User: My target is an LLM class F420-dependent oxidoreductase from the Terrabacteria group: MASKHADIRPFRFGIQASKASSQKEWTELAKTAESHGFNSLTMPDHFTDQLAPVPALMAAANATKNLRIGALVWDNDYKHPVVLAKELATLDLLSDGRLEIGIGAGWMATDYVQSGMQYDKPGVRIDRFLEGLEIIKRAMTGEKFSFSGKHYTITDYTATPMPVQRPCPPILIGGGGPRVLKLAAQLADIVGINPSLKDGVVNADTISEMSAEAVTEKVDLVKQTAGSRMSNIELNIRTFLVNIRDSAEEAINGTANMFKVAPDMVANSPFALMGPPAKIAEDLLARRERWGFSYVIVGGEDVNSFAPVIKILAGK

The starting design is a 67-residue minibinder: SEKEFKEALQIAKDFLKKIGSPEAQKLADKLSAKIKEIEKKGEKVTADAVQKYGLKFLALVFKKSGF

How does it sit on the target?

Advisor: Its first helix lies along the target's Gly254, Asn257 and Met258 and reaches Val242 and Asp302. Its third helix and tail run from the target's Lys260 across a largely hydrophobic surface around Phe259, Val202 and Phe240. All structures and outcomes here are computed predictions, not laboratory measurements.

User: Would K18L with G54I help or hurt the interaction?

Advisor: Hurt, and badly, the predictions say. The binder's Lys18 hydrogen-bonds to the target's Val242 backbone and forms a salt bridge with Asp302, while binder Gly54 grazes target Met258 and Phe259. The mutant has no reliable placement. Lost polar bonds and crowding are both plausible causes.

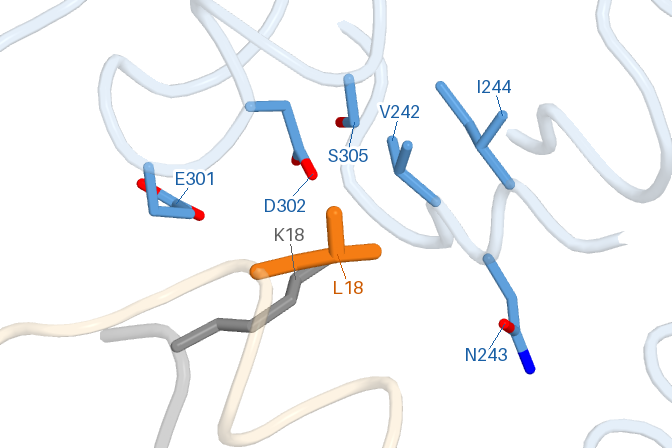
K18L laid onto the earlier pose, with the old side chain gray, the new one orange and target residues, including Val242 and Asp302, blue. These views use one predicted model apiece and draw its polar contacts as dashes; the text follows the consensus of the predictions, so the two can differ.

User: I read that as leaving the start unchanged. E4L would impair its recognition of the target: true?

Advisor: True, predicted recognition is impaired. Glutamate and leucine both merely brush the target's Asn257, so the contacts don't explain the loss.

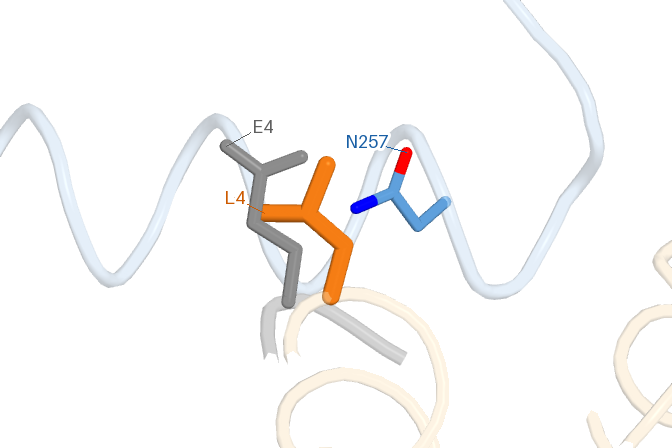
E4L beside target Asn257.

User: If a mutant with I11H and K18Y were built, would it beat the current lead?

Advisor: Probably not; it is predicted to fall far short. The binder's Ile11 rests on target Gly254, whereas His11 meets target Asn243 and bonds to the Val242 backbone. Binder Tyr18 still touches target Glu301 but loses lysine's hydrogen bond and salt bridge. Either replacement could be responsible.

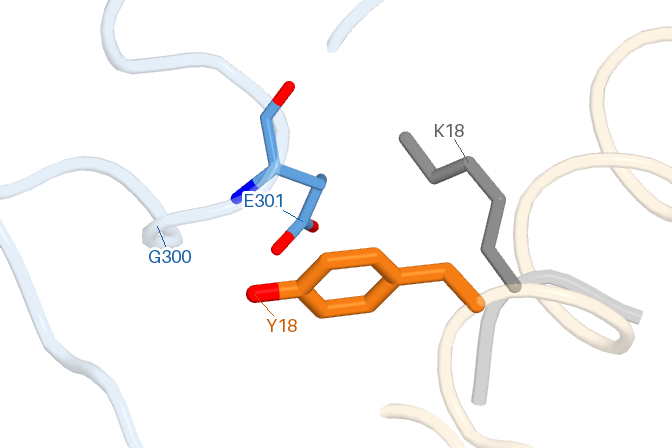
K18Y near target Gly300 and Glu301, with the old binder laid onto the new pose.

User: Is K18N neutral as far as binding goes?

Advisor: No, it is modelled as detrimental. The binder's Asn18 hydrogen-bonds to target Asp302, but the salt bridge and the bond to target Val242 are gone. This suggests that lysine's charge and reach matter at this acidic patch.

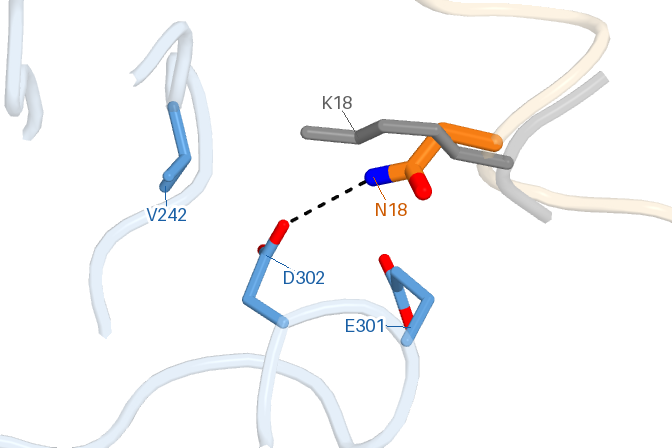
K18N with target Val242, Glu301 and Asp302.

User: Should F15Y be considered a gain-of-binding mutant?

Advisor: Yes, it gains predicted binding and becomes the current lead. The ring stays against the target's Asn243 and Met258, trading contact with Val242 for packing and a hydrogen bond with Thr255. The added hydroxyl probably suits this partly polar site.

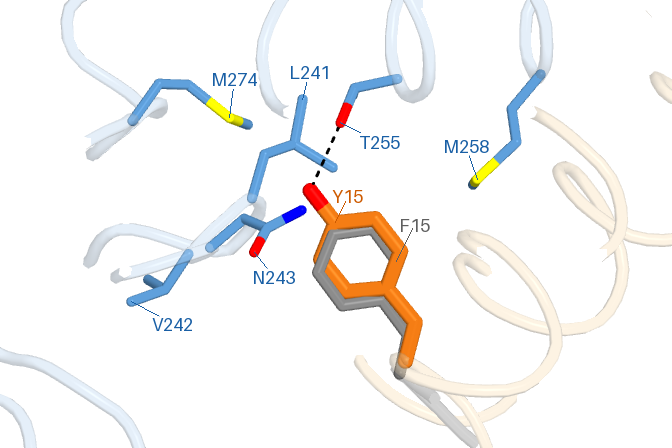
F15Y among target Val242, Asn243, Thr255 and Met258.

User: Does A8L with I11W hurt binding?

Advisor: Yes, predicted binding suffers greatly. In the lead, binder Ala8 and Ile11 sit against target Asn257 and Gly254, respectively. No dependable pose emerges for the mutant. Larger side chains may not fit where these helices meet, though neither replacement is isolated.

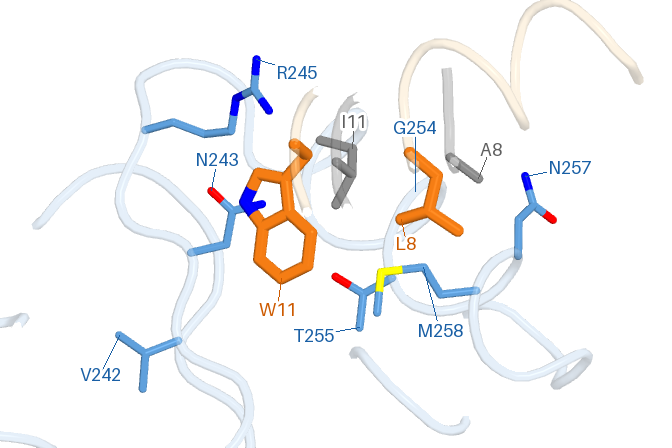
A8L and I11W laid onto the earlier pose, near target Gly254 and Asn257.

User: Would D48S with L58F help or hurt?

Advisor: Hurt, by a large computed margin. The binder's Ser48 loses aspartate's salt bridge to target Lys260. Binder Phe58 keeps leucine's partners and adds target Thr206 and Ile207, while binder Tyr15 leaves target Thr255 for Glu301 and Asp302. The lost charge pair or a shifted fit may outweigh the extra packing.

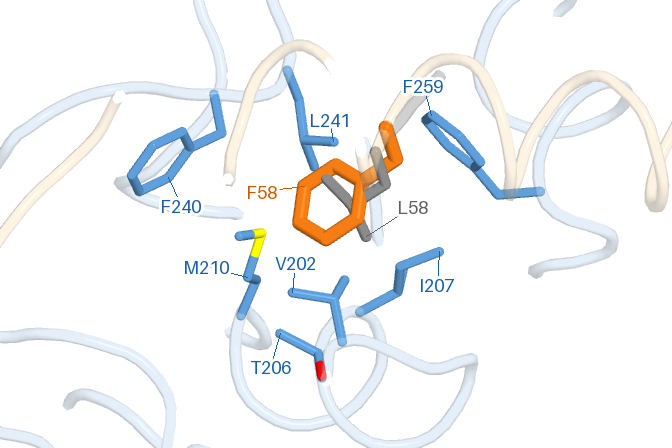
L58F among target Val202, Thr206, Ile207, Met210 and Phe259.

User: A12L with V50A would impair recognition. True?

Advisor: Not true; predicted recognition stays about steady, and the lead is retained. The binder's Leu12 contacts target Met258 as alanine does, while Ala50 only skims that methionine, which valine presses against. Opposing effects could be cancelling.

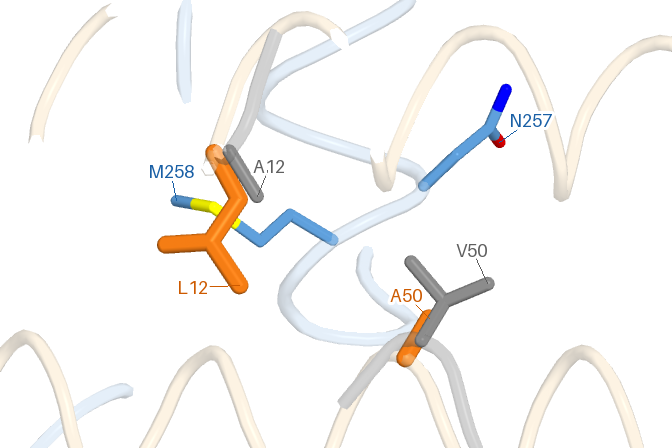
A12L and V50A beside target Asn257 and Met258.

User: Would V50A alone, if built, beat the current lead?

Advisor: Probably not; it is expected to fall short. Losing valine's hydrophobic contact with target Met258 is the likely cost, and binder Tyr15 also packs less against target Thr255. This suggests that A12L compensates in the previous mutant.

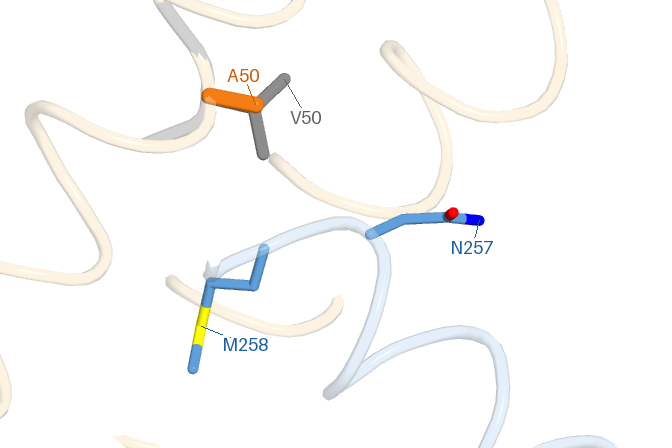
V50A beside target Asn257 and Met258.

User: Is A49L with V50A a neutral change?

Advisor: Yes, about neutral in the predictions, so neither is kept here. Binder Ala50 again has little hold on target Met258. A49L seems to offset that, but contacts don't show how, since binder position 49 has no stable target partner before or after.

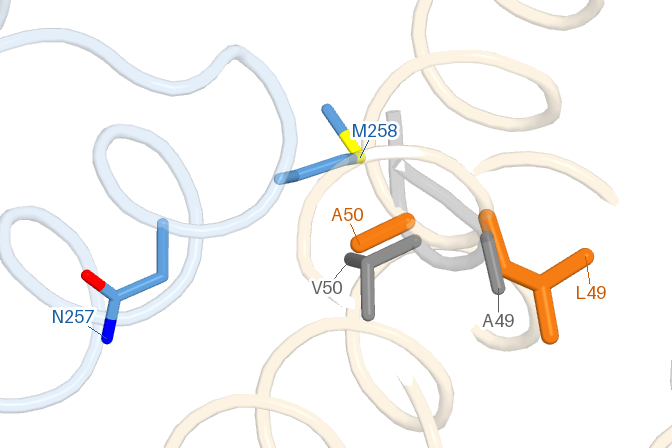
A49L and V50A with target Asn257 and Met258.

User: Does A47W with G54W count as a gain-of-binding mutant?

Advisor: No, it loses predicted binding heavily. The binder's Ala47 lies against target Lys260, and its Gly54 sits close to target Met258 and Phe259. The mutant cannot be placed with confidence, perhaps because one or both tryptophans lack room.

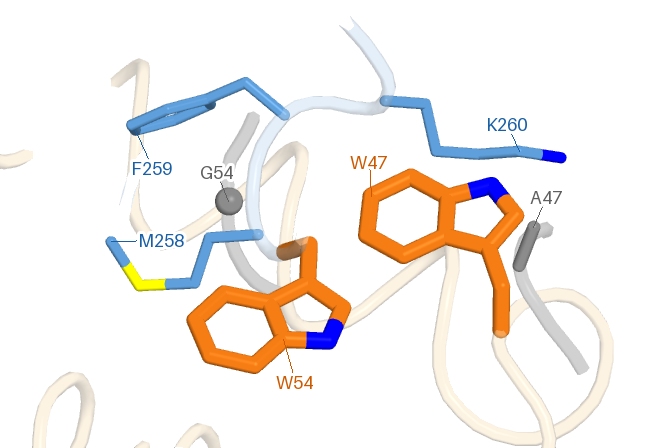
A47W and G54W with target Met258, Phe259 and Lys260.

User: Does F5Y with A12L hurt binding?

Advisor: No, the pair is predicted to help, and both join the current lead. Binder position 5 has no lasting target contact in either design. Binder Leu12 stays on target Met258, now joined by binder Phe57, although Tyr15 loses packing against target Thr255. Fuller burial of the methionine would fit the earlier hint about A12L, but F5Y may contribute.

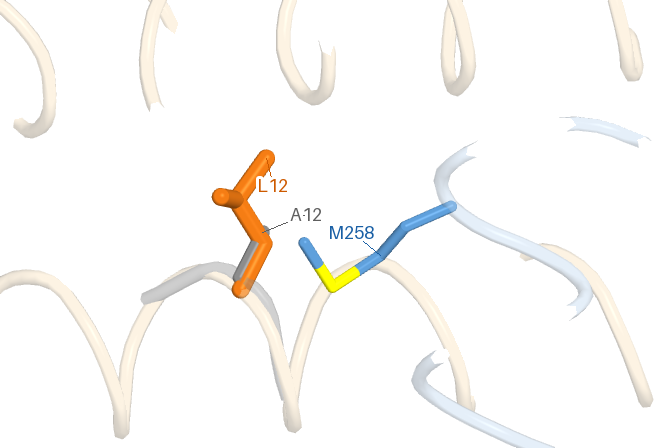
A12L beside target Met258.

User: Would F62L help or hurt?

Advisor: Neither, really, by prediction, so the lead keeps Phe62. Leucine holds on to the target's Phe240 but gives up Pro195, Leu197, Val202 and Thr206, and binder Ser65 loses a backbone hydrogen bond to target His46. The contacts don't explain why this costs so little.

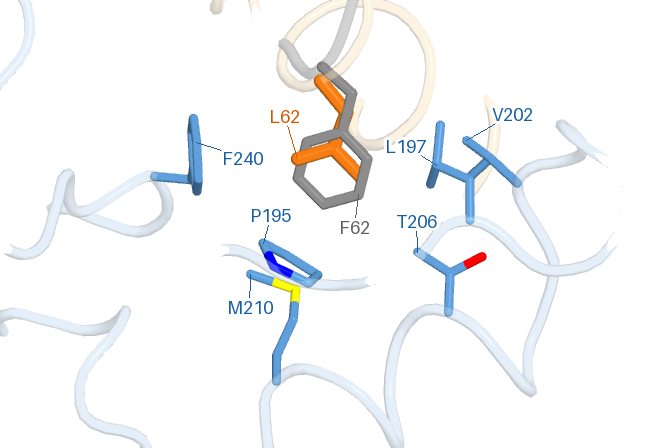
F62L among target Pro195, Leu197, Val202 and Phe240.

User: E23D with A49L would impair recognition. True?

Advisor: Not true; modelled recognition improves, and both are carried forward. The binder's Asp23, like the glutamate, sits near the similarly charged target Asp49. Binder Leu49 has no regular target partner, though binder Leu58 gains contact with target Ile207. A shorter acid might ease repulsion, or A49L might act indirectly; their shares are unresolved.

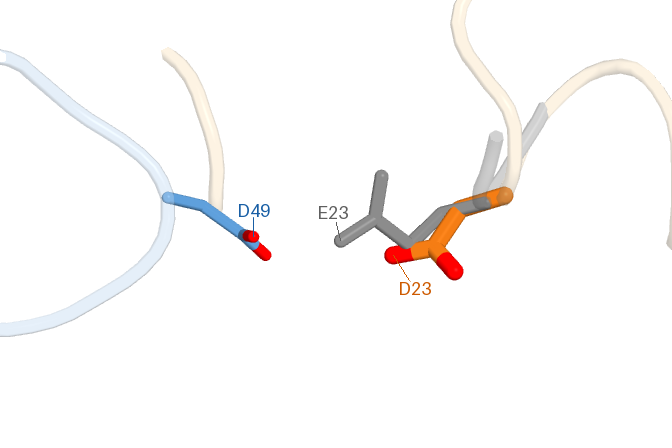
E23D near target Asp49.

User: Assuming K18I with A59V were built, would it beat the current lead?

Advisor: Probably not; its predicted binding is far weaker. The binder's Ile18 touches target Glu301 but forfeits the bonds to Val242 and Asp302. Binder Val59 keeps alanine's contact with target Val202, while other third-helix contacts rearrange. Losing lysine is a likely cause, given K18N, though A59V is not cleared.

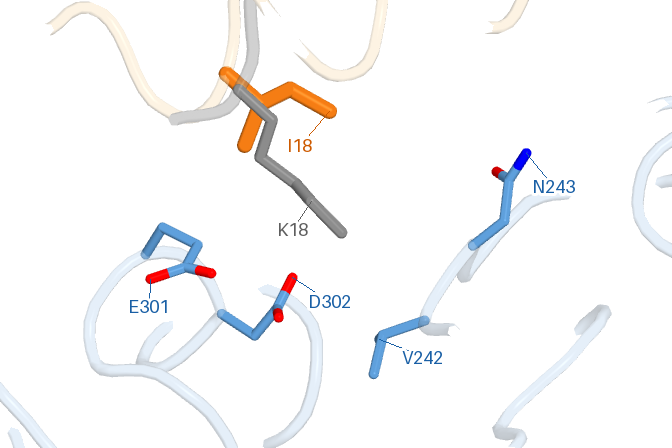
K18I with target Val242, Glu301 and Asp302.

User: Is Y15F with V61I neutral for binding?

Advisor: No, it is computed to be detrimental. The binder's Phe15 cannot hydrogen-bond to target Thr255, and binder Asp14 loses a salt bridge to target Arg245. Binder Ile61 meets target Phe240 just as valine does. This agrees with the earlier benefit of the hydroxyl, although V61I is not tested alone.

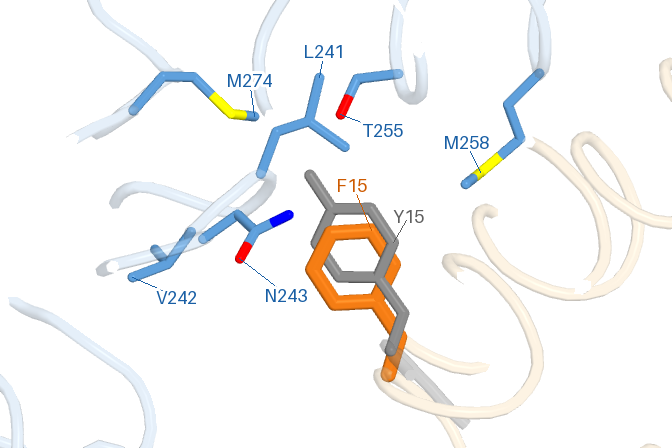
Y15F among target Val242, Asn243, Thr255 and Met258.

User: Should L12M be considered a gain-of-binding mutant?

Advisor: No, it loses predicted binding. Both side chains rest on target Met258. Elsewhere, binder Leu58 loses target Ile207, and binder Asp23 is no longer near target Asp49. The less flexible leucine may fit better, but the contacts give no clear reason.

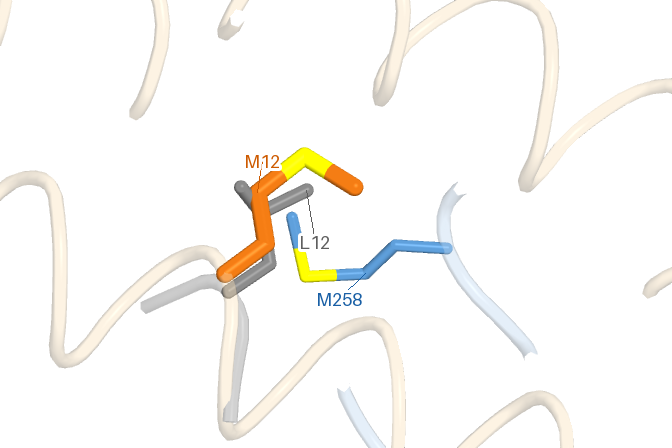
L12M beside target Met258.

User: Which design is best overall?

Advisor: The one carrying F5Y, A12L, F15Y, E23D and A49L: SEKEYKEALQILKDYLKKIGSPDAQKLADKLSAKIKEIEKKGEKVTADLVQKYGLKFLALVFKKSGF

It is predicted to bind far better than the start, with a confidently modelled interface.

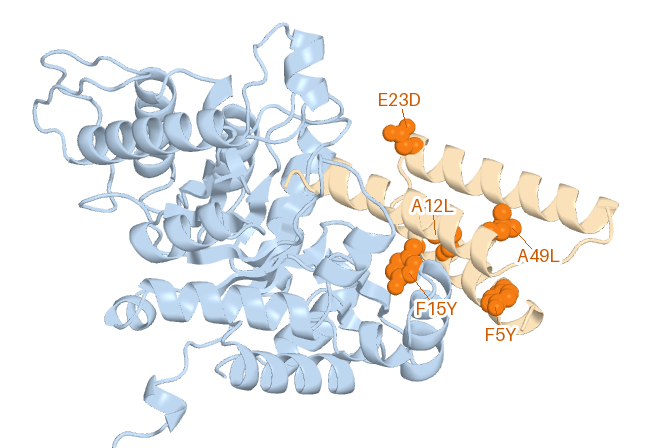
The final complex, with the target pale blue, the binder pale orange and side chains that differ from the start as orange spheres.

User: What does this target want from a binder?

Advisor: The predictions favor polar anchors beside hydrophobic packing. The binder's Lys18 offers a long, positive side chain to target Asp302 and the Val242 backbone, and its Tyr15 offers a hydroxyl to target Thr255. Around target Met258, they favor leucine over methionine at binder position 12 and valine over alanine at 50.

The binder's Leu58, Val61, Phe62 and Phe67 cover the hydrophobic surface around target Val202 and Phe240, with leucine tolerated at 62, while its Asp48 pairs with target Lys260. Binder Asp23 and Leu49 are favored together, for unclear reasons.

The predictions argue against replacing Lys18 and, more tentatively, against adding bulk at binder positions 8, 11, 47, 54 and 58, where the evidence comes only from paired replacements.